The target was a UspA-like universal stress protein from Halovivax, possibly a single domain of it. The site was a largely helical surface, where acidic side chains surrounded a patch of alanines and isoleucines.

Target sequence: MYDAILAATDGSDGAAAALEHAIALGETTGATVHVVTVVESTDNPMKFGTAEVDELNRAAEEIVDEIVDAYDGEGVDITGDVRRGRPSEALRAYAEEADVDLIVVGERGAGGVAGALLGSTADRLSRTATVPVTVVPVEAE

Starting nanobody sequence: QVQLVESGGGLVQVGGSLRLSCVVSGSVRKVITLGWYRQAPGKRREMVADIIGSGFLIYAGSVKGRFTISRDNAKKTSYLQMNNVKPEDTGVYYCRLWALPIYWGQGTQVTVSS

A model of the two together, with the target as the first chain:
Amino acid sequence: MYDAILAATDGSDGAAAALEHAIALGETTGATVHVVTVVESTDNPMKFGTAEVDELNRAAEEIVDEIVDAYDGEGVDITGDVRRGRPSEALRAYAEEADVDLIVVGERGAGGVAGALLGSTADRLSRTATVPVTVVPVEAE
Amino acid sequence: QVQLVESGGGLVQVGGSLRLSCVVSGSVRKVITLGWYRQAPGKRREMVADIIGSGFLIYAGSVKGRFTISRDNAKKTSYLQMNNVKPEDTGVYYCRLWALPIYWGQGTQVTVSS
């Protein structure tokens, strides 16, 4: 039985599918669902200004808060957080900090608020995580 | 059940303006986001603008300052005002509602001619 499930989200269709899967597991197992959004750094350090990073972080916080509020009272224990950095590294660190038993990510995602979270993130997590990683498929566009 | 119907697409000259509308019908529980996405030929669907349930507005960098998203809750309608359009704005524009499942409209074509 899982006690803590990490659901990674960037607001994409893939992340939404992953979140719905994690919620269903949390309802079934009684695990706490941790909704985590990572605000991705670029490879170009001159691309981020302070104002742009602050705006992306606020948008991520607003989305995470709306998700948590939407599931309040729905028979699942849910919490949210926003992290910065490379998605696979930030998610793995969160999983260690919160003693997460399962990581749930979408197969694909792009164009969401937090940037491209999925795809290479799912591949990287499956290779580096110390807990099971579930990759939830999405339909092609 | 829940349906999203876009309108307002068409041909527009570079530098011109269009206003897209999306009418939501059916019962909707909690709105997490309501916004607009677009897909150019040969490219992935991308976010253009979004309204988070709290009212917080998000824009893609490529449209910021040129496009404005709004909503009319009484009419269950979202609007995307497109000003100073560019050729790269050409594509199919989709209304997207995240309300515990995600709903998509059928899309409306916007073509920017030089």
């Amino acid at each position: 039985m899982y006690d803590a499930i990490l659901a990674a989200t960037d607001g994409s269709d893939g992340a939404a599918a992953a979140l719905e899967h994690a919620i269903a597991l949390g309802e079934t197992t009684g695990a706490t669902v941790h909704v985590v959004t990572v605000v991705e750094s670029t490879d170009n350090p001159m691309k981020f200004g302070t104002a742009e990073v602050d705006e992306l972080n606020r948008a991520a916080e607003e989305i995470v808060d709306e998700i948590v509020d939407a599931y309040d009272g729905e028979g699942v224990d849910i919490t949210g957080d926003v992290r910065r950095g490379r998605p696979s590294e930030a998610l793995r660190a969160y999983a260690e900090e919160a003693d997460v038993d399962l990581i749930v990510v979408g197969e694909r995602g792009a164009g969401g608020v937090a940037g491209a979270l999925l795809g290479s993130t799912a591949d990287r997590l499956s290779r580096t995580a110390t807990v099971p990683v579930t990759v939830v498929p999405v339909e092609a566009e | 059940q829940v349906q999203l119907v876009e309108s307002g697409g068409g041909l527009v000259q570079v530098g011109g303006s269009l206003r897209l509308s999306c009418v939501v019908s059916g019962s909707v529980r909690k709105v997490i986001t309501l916004g607009w996405y677009r897909q150019a030929p040969g490219k992935r669907r991308e976010m253009v603008a979004d309204i988070i349930g709290s009212g917080f507005l998000i824009y893609a960098g490529s449209v910021k300052g040129r496009f404005t998203i709004s909503r009319d809750n009484a009419k269950k309608t979202s609007y995307l005002q497109m000003n100073n359009v560019k050729p790269e704005d050409t594509g199919v524009y989709y209304c997207r509602l995240w309300a515990l499942p995600i709903y998509w409209g059928q899309g409306t074509q916007v073509t920017v001619s030089s």

Residues are numbered sequentially along each chain, with no antibody scheme. Every structure and effect described here was computed, and none was measured.

At the start, the nanobody's CDR2 lay along the target helix carrying Ala59, Glu62 and Glu66, while CDR3 reached from Asp13 across to Tyr71. Each round was compared with the baseline, meaning the best design up to that point.

The first round paired I52H with G53H in CDR2, and the variant was expected to be a much weaker binder. The binder's Ile52 had rested against target Ala59, Glu62 and Ile63, with Gly53 just grazing Glu66. No reliable complex emerged. The rings may have crowded the helix, but neither swap could be blamed individually.

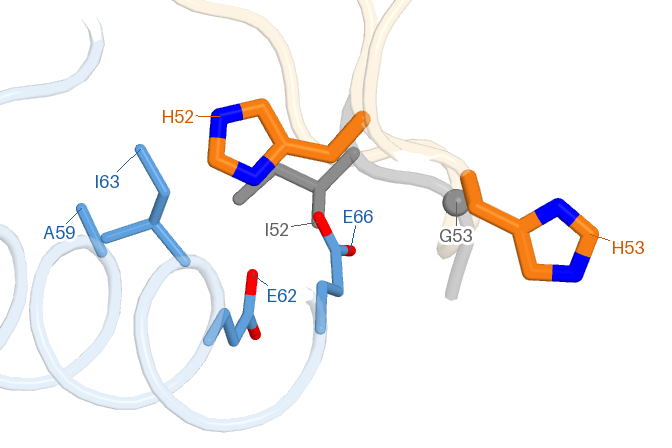
I52H and G53H near target Ala59, Glu62, Ile63 and Glu66, with old side chains in gray, new ones in orange and target residues in blue. In every panel, a dashed line is a polar contact in that particular model; the text counts only contacts that most of the models share.

I102D, in CDR3, left predicted binding about the same. The binder's Ile102 had leaned on target Asp13 and Ala16, whereas aspartate only brushed them and Glu20. Elsewhere, binder Arg45 gained a salt bridge to Asp13 and Arg44 a hydrogen bond to the target's Gly109 backbone, possibly offsetting the lost packing. The swap was not kept.

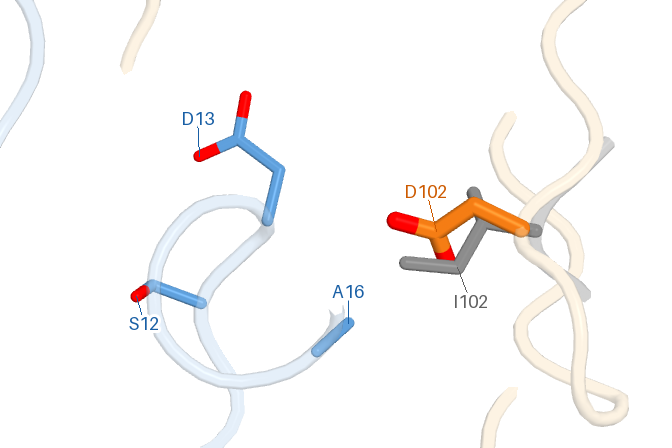
I102D beside target Ser12, Asp13 and Ala16.

Combining S54F and I102H was predicted to impair binding severely. The binder's Ser54 had hydrogen-bonded to target Glu62 and, through backbone, to Glu66. Phenylalanine has no hydroxyl to offer, and both swaps added bulk, but without a dependable model of the complex the cause stayed open.

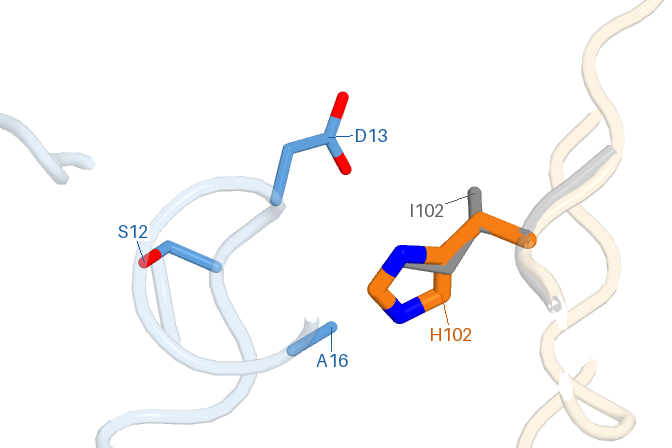
I102H near target Ser12, Asp13 and Ala16, with the variant overlaid on the earlier design's pose.

I52T was predicted to improve binding and became the baseline. Threonine gave up isoleucine's contacts with target Ala59, Glu62 and Ile63 and sat against Glu66. Binder Ser54 traded its hydrogen bond to Glu62 for one to Glu66, Ile58 reached target Ile63, and Lys30 lost its salt bridge to Glu66. A smaller, polar residue plausibly let CDR2 settle better on this acidic helix.

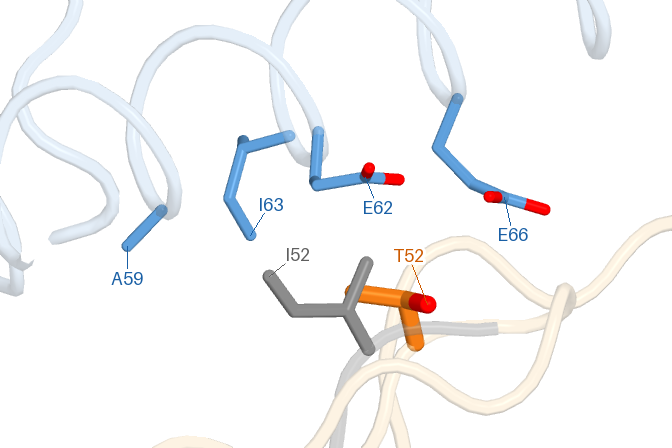
I52T among target Ala59, Glu62, Ile63 and Glu66.

With F56V, the design was expected to be a weaker binder. The ring of CDR2's Phe56 had covered target Arg58, Ala59 and Glu62, while valine reached only Glu62. The shorter side chain probably left too much of that surface uncovered.

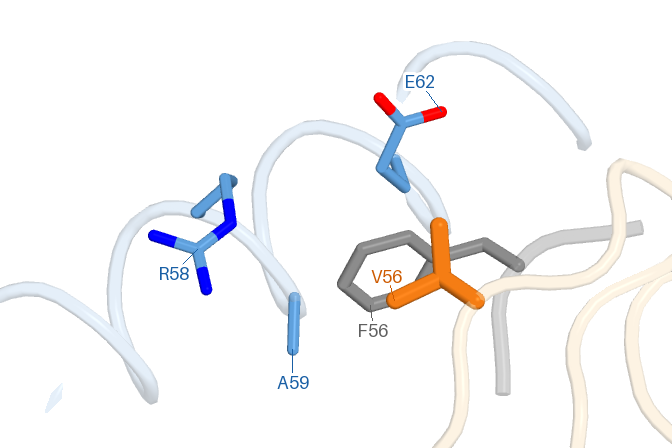
F56V opposite target Arg58, Ala59 and Glu62.

T52K was predicted to impair binding greatly. The binder's Thr52 had fitted against target Glu66, and the lysine variant could not be placed with any certainty. Although a positive charge might seem suited to the nearby glutamates, the long side chain may have lacked room.

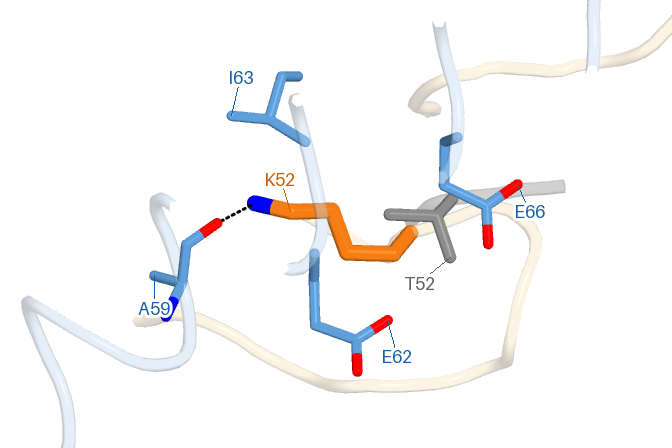
T52K facing target Ala59, Glu62, Ile63 and Glu66.

K30N, in CDR1, made no real difference to expected binding and was set aside. Lysine and asparagine both lay against target Ala70, suggesting that this contact did not need a charged residue.

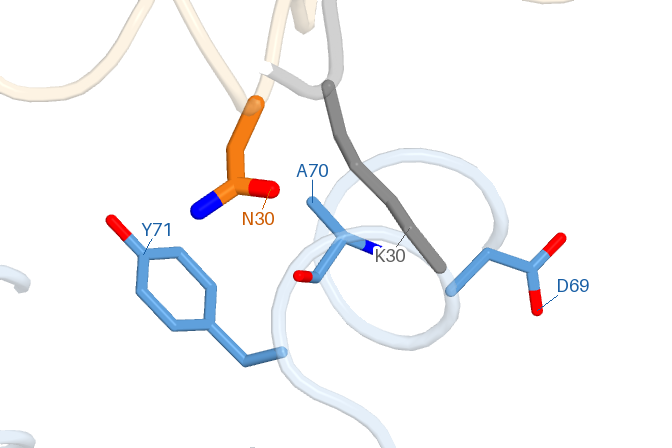
K30N next to target Asp69, Ala70 and Tyr71.

The next round joined I58L in CDR2 to L100K in CDR3, giving what was expected to be a weaker binder. Leu58 kept the contacts with target Ala59 and Ile63 and added Val113. Lys100 stayed on Tyr71, hydrogen-bonded to the Ala70 backbone and formed a salt bridge with Glu74. Binder Ile32, however, lost target Ile67. That nonpolar contact may have outweighed the gains, but the contacts did not clearly explain the result or single out either swap.

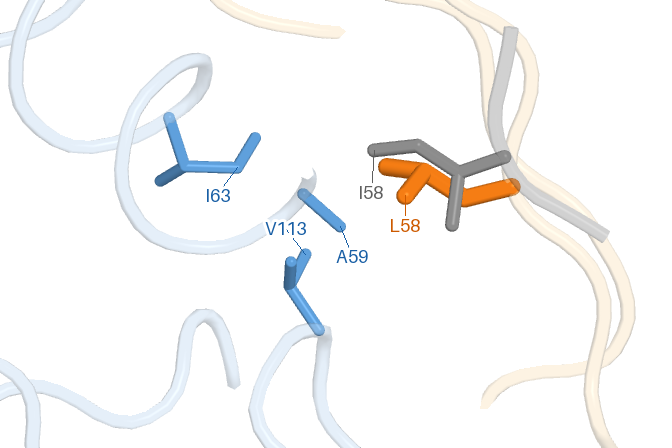
I58L near target Ala59, Ile63 and Val113.

Together, F56Q and I102N were predicted to impair binding sharply. Gln56 retained target Glu62 but lost Arg58 and Ala59, and Asn102 only skimmed Asp13, Ala16 and Glu20. Binder Ser54 regained its hydrogen bond to Glu62, but Ile58 left target Ile63 and Trp104 lost its hydrogen bond to Asp13. Both ends of the interface appeared to loosen.

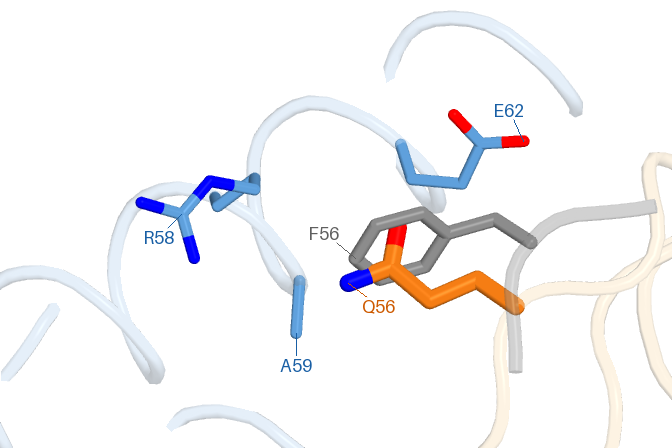
F56Q alongside target Arg58, Ala59 and Glu62.

G53P yielded a design expected to be a weaker binder. Proline pressed against target Glu66, which glycine had hardly reached, so the contacts alone did not account for the decline. Proline restricts the backbone and lacks an amide hydrogen, either of which could have disadvantaged this CDR2 turn.

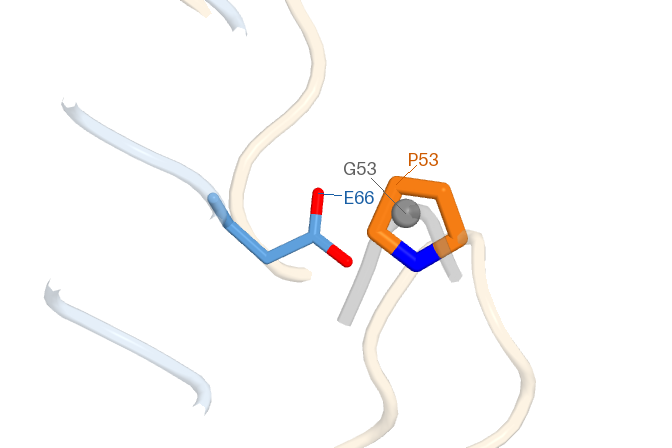
G53P beside target Glu66.

The CDR3 swaps P101S and I102V were jointly predicted to improve binding, and both entered the baseline. Ser101 hydrogen-bonded to target Glu20, which proline had merely brushed, while Val102 touched Asp13 and Ala16 more lightly than isoleucine had. The new bond or a freer loop could have helped, though neither swap was tested alone.

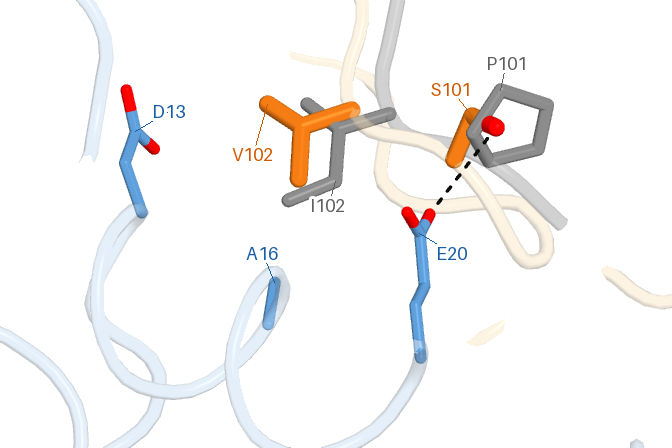
P101S and I102V near target Asp13, Ala16 and Glu20.

L100R was expected to make a stronger binder and was carried forward too. Leucine had lain against target Ala70 and Tyr71. Arginine kept Tyr71, added Glu20 and formed a salt bridge with Glu74, although binder Ser101 lost its bond to Glu20. A long, positively tipped side chain seemed to suit a tyrosine flanked by acids. Lysine had made the same salt bridge, but its pairing with I58L prevented a direct comparison.

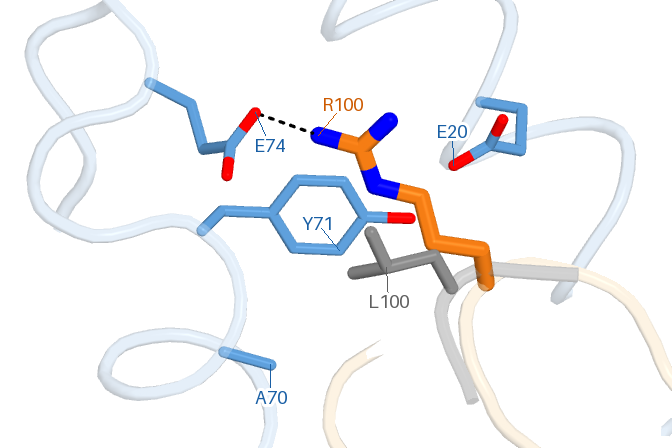
L100R among target Glu20, Ala70, Tyr71 and Glu74.

R96P was predicted to impair binding. CDR3's Arg96 had formed a salt bridge with target Asp13 and a hydrogen bond to the Gly11 backbone. Proline could supply neither and made no lasting contact. A new contact between binder Arg45 and target Glu141 apparently did not compensate.

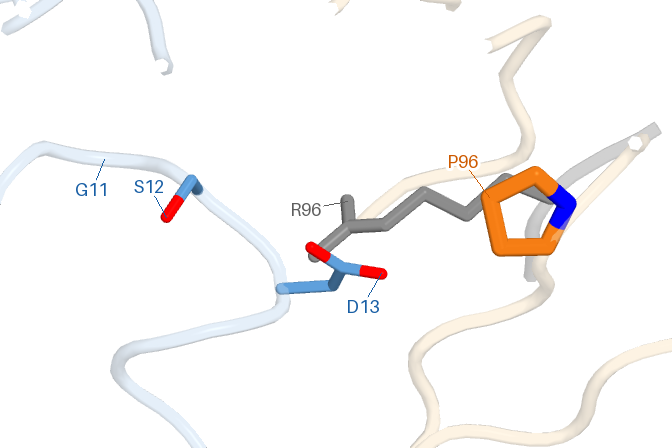
R96P facing target Gly11, Ser12 and Asp13.

Predicted binding was essentially unchanged by R29Y in CDR1 with G53E in CDR2, so neither was adopted. The binder's Arg29 had only grazed target Glu74, and tyrosine made no consistent contact. Glu53 lay against target Glu66, where glycine had made a backbone hydrogen bond. Position 53 thus seemed able to hold a side chain, even an acidic one.

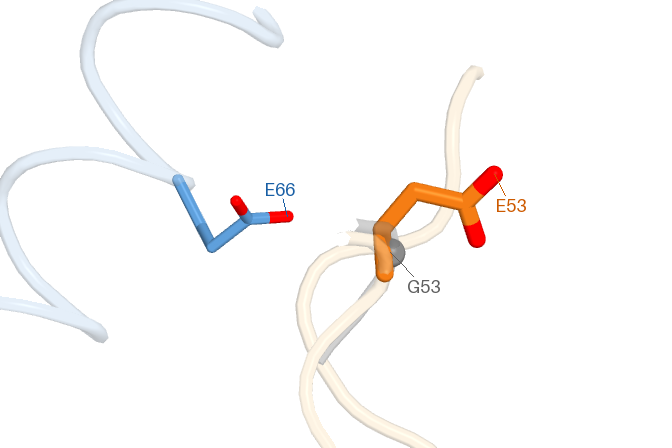
G53E next to target Glu66.

Reverting with T52I and R100L produced what was expected to be a weaker binder. Ile52 contacted target Glu62, Ile63 and Glu66, binder Ser54 switched its hydrogen bond from Glu66 back to Glu62, and Ile58 lost Ile63. Binder Lys30 also lost a salt bridge it had acquired with Asp69. Leu100 lay against Ala70 and Tyr71, with a backbone hydrogen bond to the latter, but gave up Glu20 and Glu74. The result agreed with the separate gains from I52T and L100R.

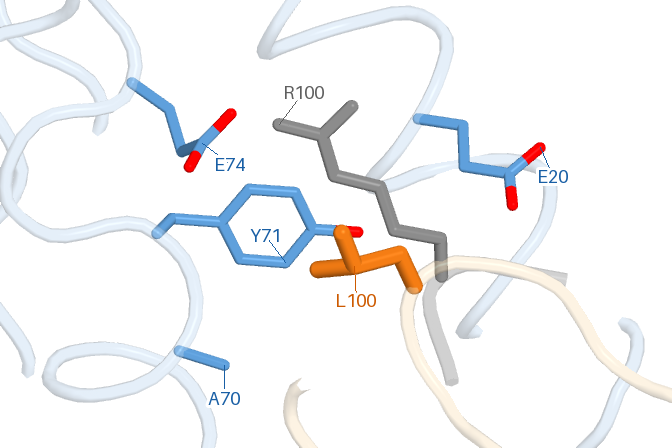
R100L near target Glu20, Ala70, Tyr71 and Glu74.

F56Q on its own was predicted to impair binding. Like valine, glutamine held only target Glu62 and lost Arg58 and Ala59, supporting a need for a broad ring here. The decline was smaller than with I102N included, although the baselines differed.

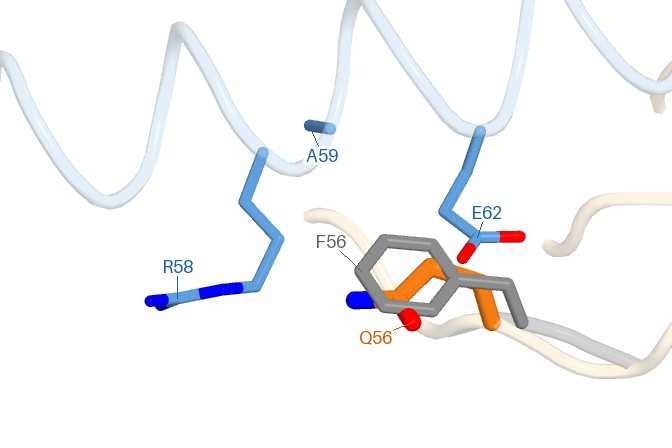
F56Q opposite target Arg58, Ala59 and Glu62.

The best design carried I52T, L100R, P101S and I102V. It was expected to be a much stronger binder than the starting nanobody, and its interface was modelled with confidence.

Final nanobody sequence: QVQLVESGGGLVQVGGSLRLSCVVSGSVRKVITLGWYRQAPGKRREMVADITGSGFLIYAGSVKGRFTISRDNAKKTSYLQMNNVKPEDTGVYYCRLWARSVYWGQGTQVTVSS

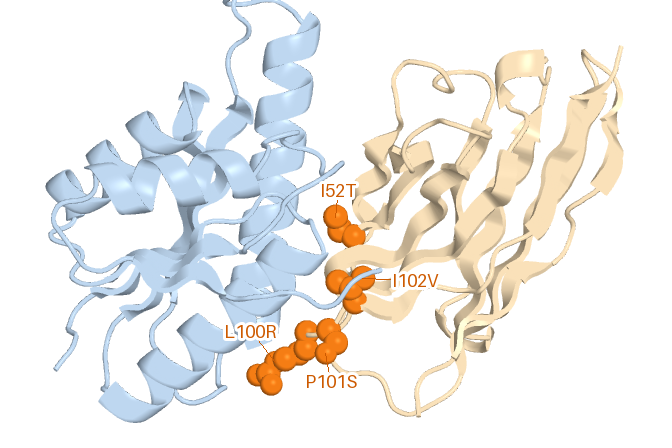
The final complex, with the target in pale blue, the binder in pale orange and the side chains that differ from the start as orange spheres.

Against this target, the predictions favored nonpolar cover over the helix, bordered by polar and basic groups that met its acids. In CDR2, that meant a small, polar Thr52 beside target Glu66, Ser54 hydrogen-bonding to the same glutamate, and an aromatic Phe56 across Arg58, Ala59 and Glu62. In CDR3, they favored Arg96 at target Gly11 and Asp13, Arg100 between Glu20, Tyr71 and Glu74, and Ser101 and Val102 as a pair. Binder Ile32 and Trp98 covered target Ile67, Ile58 covered Ile63, Lys64 paired with Glu55, and Trp104 bonded to Asp13, though none of these was varied alone. Binder positions 29, 30 and 102 appeared more tolerant. The predictions disfavored lysine at 52, proline at 53 or 96, and valine or glutamine at 56, as well as the combinations that put new rings at 52 and 53 or at 54 and 102.